# Shaping a minibinder against a DUF2591 protein

The target is a DUF2591 domain-containing protein from Pseudomonadota.

Target sequence: MAYQLHIERDPSISLDEWRAAILGQASLKEDEHPVTSVNPVTGERISIPGRPGDVAVLVDGEWIKAFSWNQGRASFNAPRNLSAVDPTMAAAMQLAVALSAVIRGDEGEVYPLAG

Starting minibinder: SRVLDRFSPKRRRKFEKLARPMVKFLRRNGRDPESPRFIRGAQEFFDDNLEGWKALFDDLGVEVDFRQVNNNSEAFDIFFLSFIAIVEEFEADQ

Predicted complex (target, then binder):
């Protein structure tokens, strides 16, 4: 449960289109590796499997898995800074332009694309 | 509770520094993980208390990738809801 933004389009975005858009962006790569969560009190580690269309973004020299693709749209957790200053938001804007898509939040609001 | 009873005095102190503001957060925002108010507040609480999380993990000896936890909805759920469960035991003891 996170406030999410979605890169979406009518007609829907196929997995092949998503993958092609990712290949065009040097700051992005497909990454199906699991993500580890942890119980913050006991230290128990829990592995969350990766899925086709999972994508990492390069942030400060580190790859951070940030996007998922499911049933014709991509989703990512809303960063605190919703402008192109944030690397994840900048990547989302570029992907939306490349796919002729919009960025829409969980409550239906549409975000501007910078370029 | 069985988890809280196993804490050292040092870990209990670090836990309580997070738990007290968490109790206030839960009273203000509710506990419904499908509520937009709770969801947005939970992400803010997580981000605003990173030093507290790190201090708690220092006692556990566990490396946590906070960027990955914050960027995966299921990972965040496991992290945040697991912590709430123990805070509710703490709240009941008060």
């Amino acid at each position: 449960m996170a406030y999410q933004l979605h890169i979406e389009r009518d007609p829907s975005i196929s997995l092949d289109e998503w993958r092609a858009a990712i290949l065009g962006q040097a700051s992005l790569k497909e990454d199906e590796h699991p993500v580890t969560s942890v119980n913050p009190v006991t230290g128990e580690r829990i592995s969350i499997p990766g899925r086709p269309g999972d994508v990492a973004v390069l942030v400060d020299g580190e790859w951070i898995k940030a996007f998922s693709w499911n049933q014709g749209r991509a989703s990512f957790n809303a960063p605190r800074n919703l402008s192109a200053v944030d690397p994840t938001m900048a990547a989302a804007m570029q992907l939306a332009v490349a796919l002729s898509a919009v960025i829409r939040g969980d409550e239906g609001e549409v975000y501007p694309l910078a370029g | 509770s069985r988890v809280l009873d196993r804490f050292s005095p040092k870990r209990r102190r670090k836990f309580e520094k997070l738990a007290r503001p968490m109790v206030k957060f839960l009273r203000r925002n509710g506990r419904d993980p499908e509520s937009p108010r709770f969801i947005r507040g939970a992400q803010e609480f997580f981000d605003d208390n990173l030093e507290g999380w790190k201090a708690l993990f220092d006692d556990l000896g566990v490396e946590v990738d906070f960027r990955q936890v914050n960027n995966n909805s299921e990972a965040f759920d496991i992290f945040f809801l697991s912590f709430i469960a123990i805070v509710e035991e703490f709240e009941a003891d008060q």

Every structure and binding outcome here comes from computation rather than experiment.

## The target's N-terminus and Pro40 loop

As a result of the first swap, Q43F in the binder's helix 2, predicted affinity is lost. Gln43 rests against the target's Ala2 and hydrogen-bonds to the backbone of its Tyr3. A phenyl ring cannot make that bond, which may explain the loss, but the variant's placement is too uncertain to show new contacts. The starting design remains the incumbent, the best so far and the base for the next step.

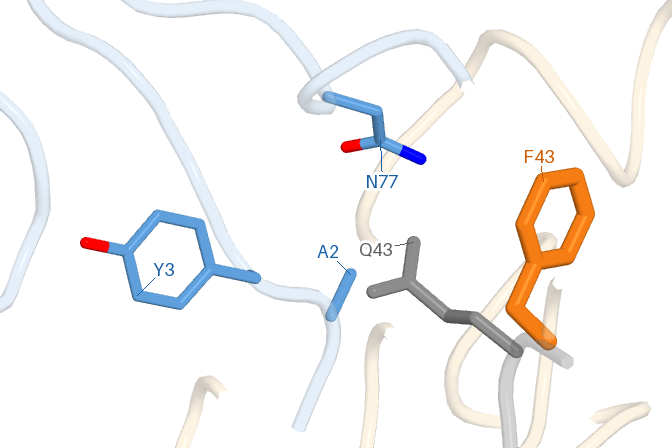
Q43F beside target Ala2, Tyr3 and Asn77, with the old side chain gray, the new one orange and target residues blue. Each close-up shows one of several predicted models, with close polar atoms joined by dashes; the description keeps to bonds found in a majority of the models.

Pairing F57P with F83L makes predicted binding weaker. In helix 2, Pro57 keeps phenylalanine's contact with target Pro40 but loses target Val38, while position 83 in helix 4 shifts from target Pro40 to Val41. Proline may distort its helix, though either swap could be responsible.

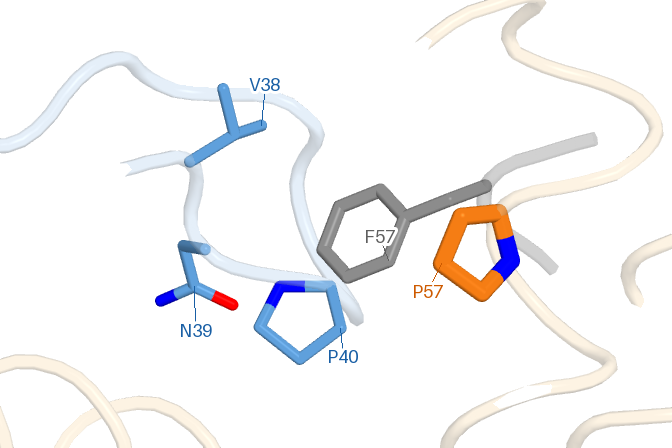
F57P beside target Val38, Asn39 and Pro40.

As far as predicted binding goes, I39K is highly beneficial. Like isoleucine, this helix 2 lysine lies against the target's Met1, Ala2 and Tyr3, but it adds a salt bridge to target Asp106. Its hydrocarbon stem seems to preserve the packing while its charged tip reaches the acid. Binder Gln43 also gains a hydrogen bond to the backbone of target Ala78. I39K joins the incumbent.

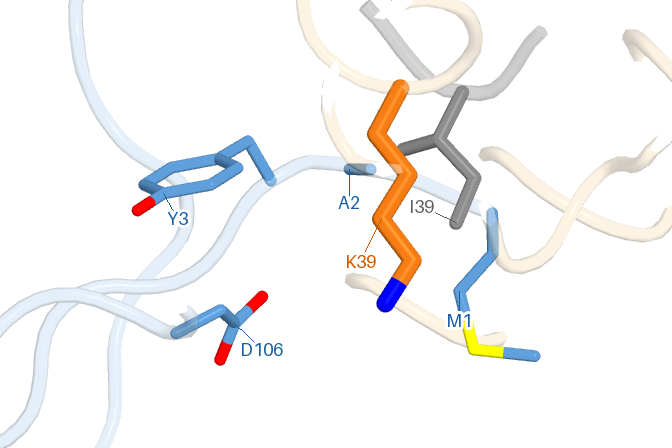
I39K among target Met1, Ala2, Tyr3 and Asp106.

## Around the target's Glu62 and Asn39

With R31Y and D65N, both in binder loops, predicted affinity is gained. Arg31 has no lasting target contact, and Tyr31 only grazes target Met1. Asp65 sits near a like charge, target Glu62, whereas neutral Asn65 hydrogen-bonds to it. Relief of that repulsion is a plausible cause, although neither swap is tested alone. Both carry forward.

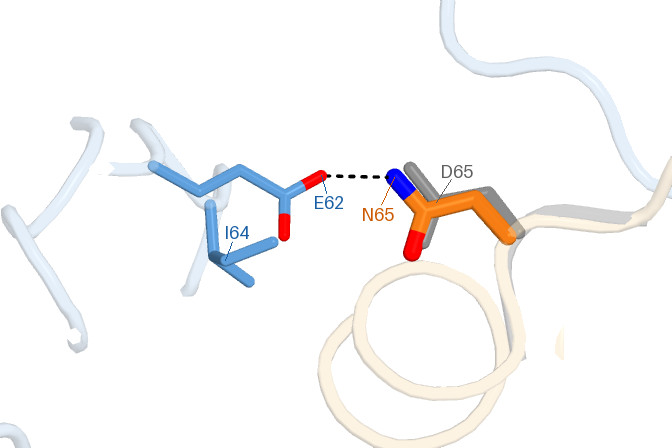
D65N beside target Glu62 and Ile64.

Combining F57P with S82N makes modelled binding weaker. In helix 4, Asn82 keeps serine's contact with target Asn39 and adds a hydrogen bond to it. Pro57, however, gives up phenylalanine's hold on target Val38 and Pro40. The lost nonpolar packing, or a disturbed helix, may outweigh the new bond.

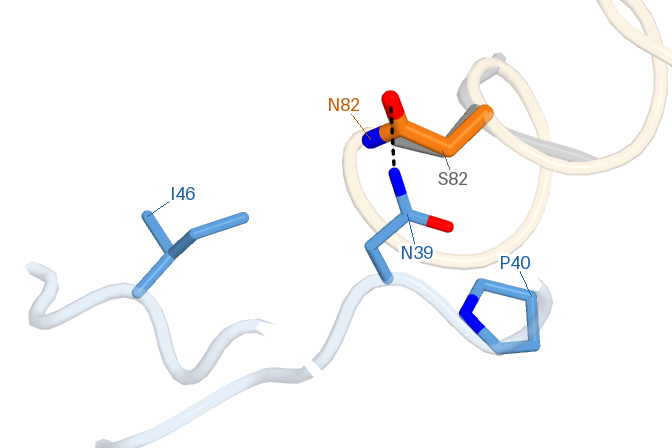
S82N beside target Asn39, Pro40 and Ile46.

For predicted binding, R67E with F80V is detrimental. Arg67 in helix 3 forms salt bridges with target Asp60 and Glu62 and leans on target Val59 and Ile64. Glu67 retains only Ile64. Val80 still meets target Met1, as Phe80 does. Bringing a negative charge to an acidic patch is the likelier culprit, but the smaller side chain at 80 could contribute.

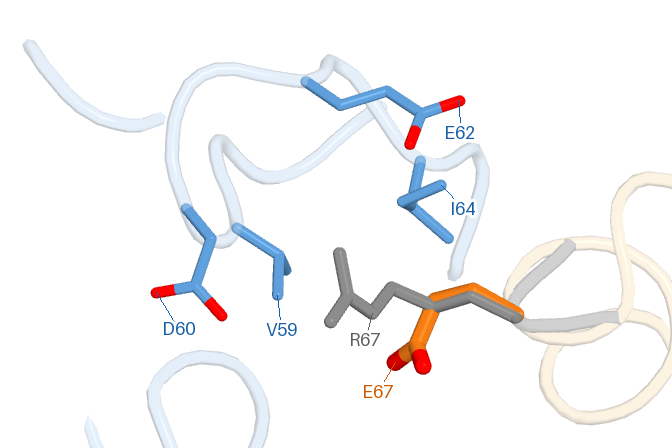
R67E among target Val59, Asp60, Glu62 and Ile64.

## The target's charged side chains

As a result of E74L, predicted affinity is neither gained nor lost. This helix 4 position gives up a salt bridge to target Arg51 while staying against target Ile48. Perhaps the bridge is worth little, or leucine's nonpolar contact compensates. The incumbent keeps Glu74.

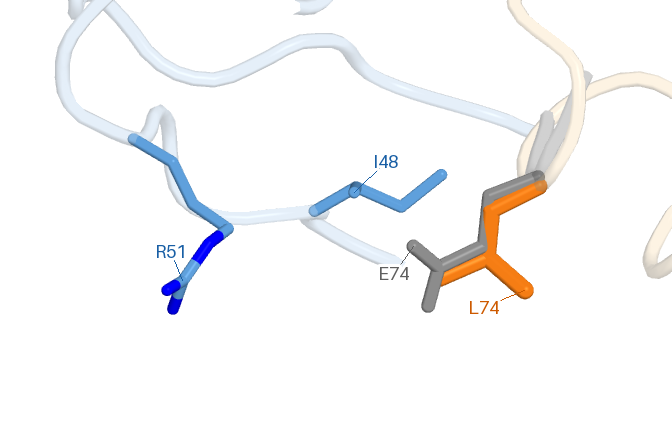
E74L beside target Ile48 and Arg51.

Together, D47L and F83L make computed binding weaker. In helix 2, Leu47 settles against target Arg80, which Asp47 only brushes. Leu83 keeps phenylalanine's contact with target Pro40, but binder Trp53 and Val62 lose target Pro40 and Val38, respectively. Looser packing there may be the cost.

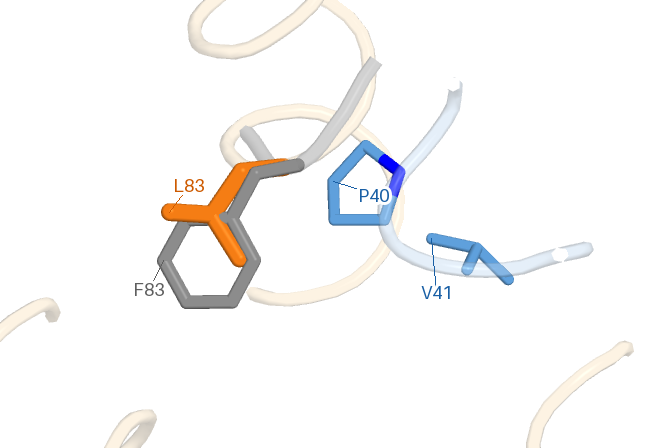
F83L beside target Pro40 and Val41.

As far as predicted binding goes, N65R is neutral. The hydrogen bond to target Glu62 becomes a salt bridge, and Arg65 also bonds to the backbone of target Trp63. Meanwhile, binder Trp53 and Phe83 slip off target Pro40. These changes may cancel, or avoiding a negative charge at 65 may be enough. Asn65 stays.

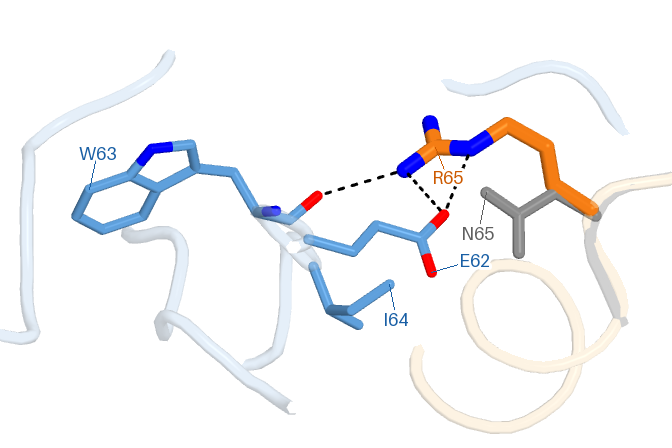
N65R beside target Glu62, Trp63 and Ile64.

## The binder's helices 3 and 4

With F76S and S82Y, a great deal of predicted affinity is lost. Phe76 covers target Met1 and Ala2, whereas Ser76 makes only a backbone-to-backbone hydrogen bond with Met1. Tyr82 extends beyond serine's partner, target Asn39, to Pro40 and Ile46. Binder Gln43 also loses both its bonds to the target backbone. Removing one ring may loosen the grip on the target's N-terminus, while adding the other may displace the binder.

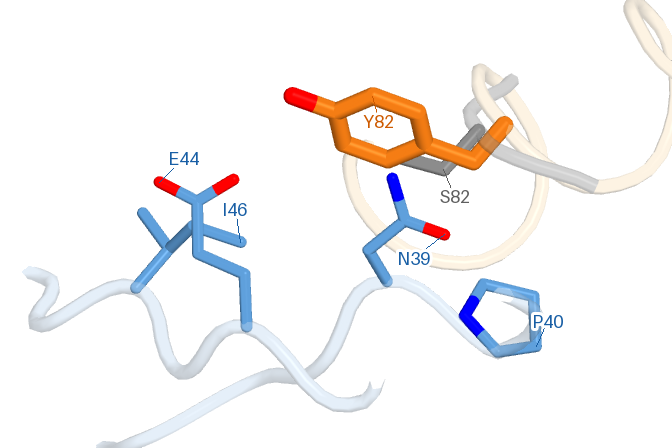
S82Y among target Asn39, Pro40, Glu44 and Ile46.

The next step, N71A with F83E, makes predicted binding weaker. Asn71 in helix 3 sits against target Ile64, while Ala71 merely skims that residue and its neighbours. Glu83 still meets target Pro40, but a carboxylate probably suits that nonpolar ring less than phenylalanine does. Binder Asp48 also loses its salt bridge to target Arg80.

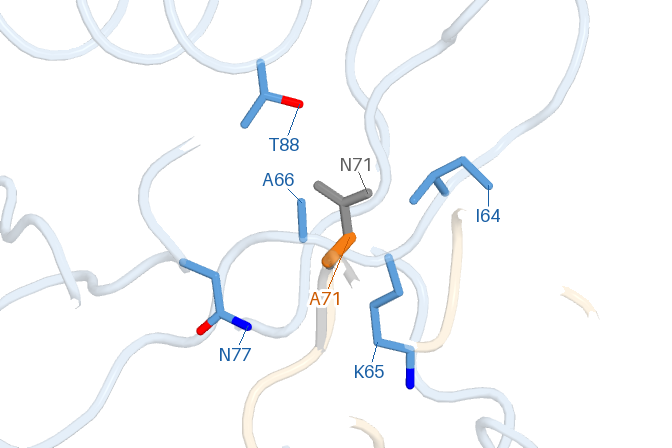
N71A among target Ile64, Lys65, Ala66, Asn77 and Thr88.

For modelled binding, F83V alone is detrimental. Phe83 reaches target Pro40, but the shorter valine finds no stable partner, and binder Phe7 loses target Val41. Valine is also less comfortable in helices, so the cost may involve the binder's own structure as well as its reach.

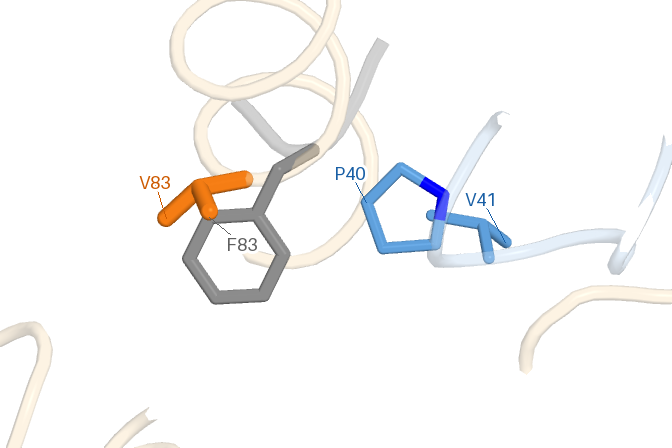
F83V beside target Pro40 and Val41.

## From the target's Tyr3 to its Ser37–Val41 stretch

As a result of R40N and V64M, predicted affinity falls sharply. Arg40 in helix 2 lies against target Tyr3 and forms a salt bridge with target Glu107. Short, neutral Asn40 loses the bridge and hardly reaches Tyr3. In a binder loop, Met64 keeps valine's contact with target Val38. The contacts point toward the missing arginine, without ruling out the bulkier methionine.

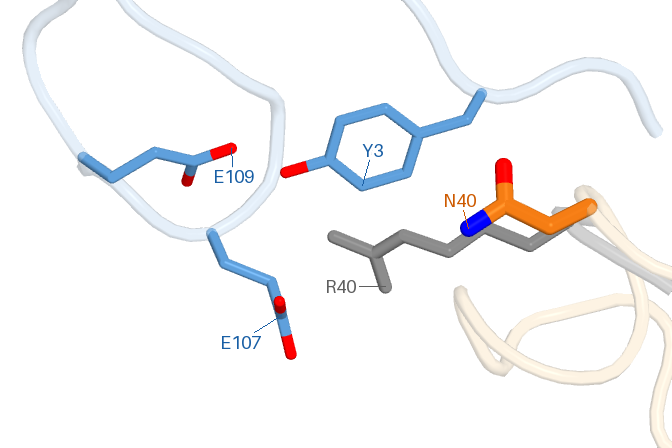
R40N beside target Tyr3, Glu107 and Glu109.

Pairing F57L with I86A makes predicted binding stronger. Leu57 keeps target Pro40 but loses target Val38, and Ala86 in helix 4 touches target Val41 as isoleucine does. Binder Arg11 gains hydrogen bonds to the backbone of target Pro40 and Val41, and binder Val3 meets Val41, although binder Trp53 and Phe83 leave Pro40. Smaller side chains may let this target loop settle nearer helix 1. Both swaps enter the incumbent.

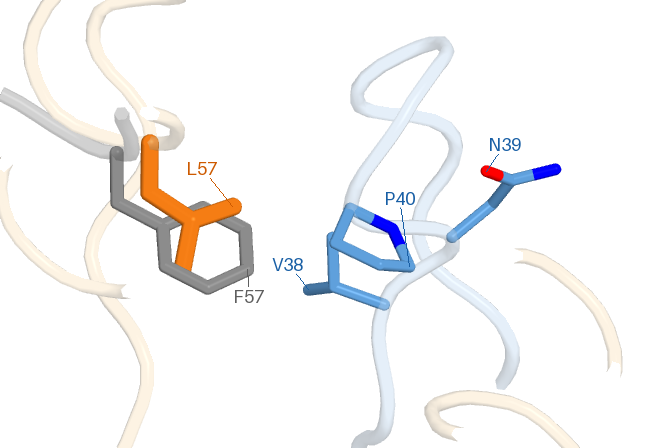
F57L beside target Val38, Asn39 and Pro40.

As far as computed binding goes, L56F with L57P is detrimental. Phe56 adds target Val41 to leucine's contact with target Pro40, but Pro57 scarcely reaches Pro40, where Leu57 fits. Every pair containing Pro57 has fared worse, which suggests that helix 2 tolerates proline poorly here, though it is never tested alone.

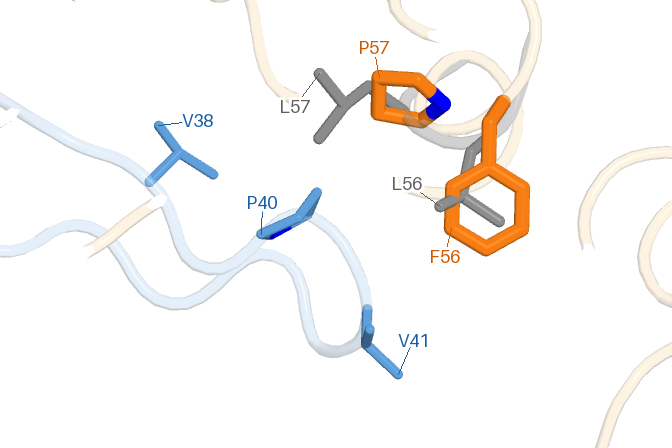
L56F and L57P beside target Val38, Pro40 and Val41.

With I78H and F79R in helix 4, predicted affinity is lost. Ile78 nestles against target Ser37, Ile46 and Ile48. Histidine hydrogen-bonds to Ser37 and adds target Val38 and Asn39, but loses Ile48. Arg79 stays on target Pro40, like Phe79. Polar groups probably suit these largely nonpolar surfaces poorly, despite the added contacts.

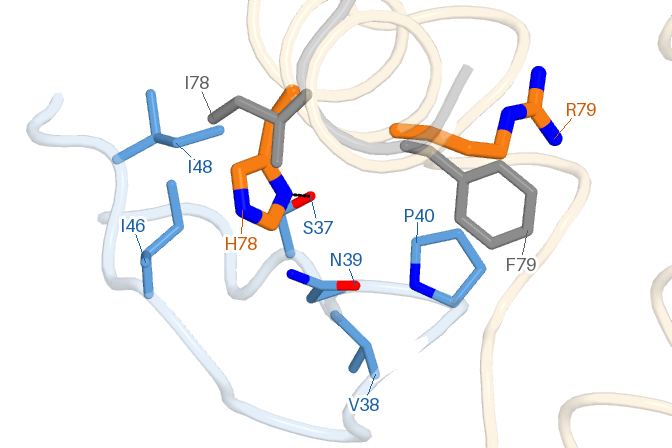
I78H and F79R among target Ser37, Val38, Asn39, Pro40, Ile46 and Ile48.

## The whole interface

The best design carries R31Y, I39K, F57L, D65N and I86A, and is predicted to bind far better than the start, with a confidently modelled interface.

Final sequence: SRVLDRFSPKRRRKFEKLARPMVKFLRRNGYDPESPRFKRGAQEFFDDNLEGWKALLDDLGVEVNFRQVNNNSEAFDIFFLSFIAAVEEFEADQ

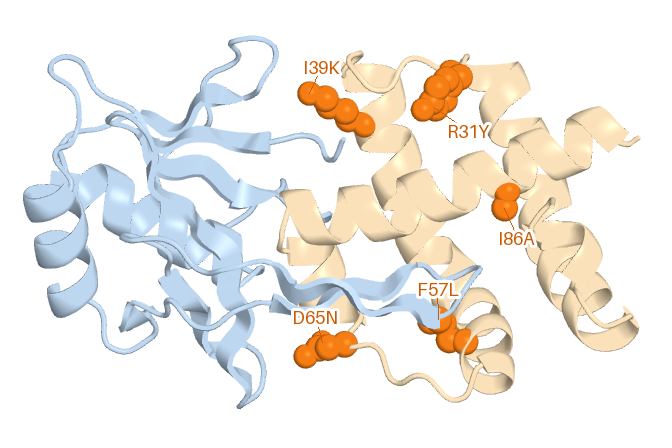
The final complex, with the target pale blue, the binder pale orange and side chains that differ from the start as orange spheres.

Near the target's N-terminus, the predictions favor long, positive side chains at binder positions 39 and 40, which lie against target Tyr3 and reach its acidic Asp106, Glu107 and Glu109. They also favor glutamine at 43 for bonding to the target backbone and, on paired evidence, phenylalanine at 76. Opposite target Asp60 and Glu62, they prefer arginine at 67 and asparagine or arginine at 65, with no acid at either.

Around target Pro40, Val41 and Ile48, the predictions favor nonpolar binder residues of the appropriate size: Leu57 together with Ala86, Ile78 with Phe79, and Phe83, whose role may be partly structural since it no longer contacts Pro40 in the final model. They argue against proline at 57, smaller or charged residues at 83, and trading nonpolar packing for an extra hydrogen bond.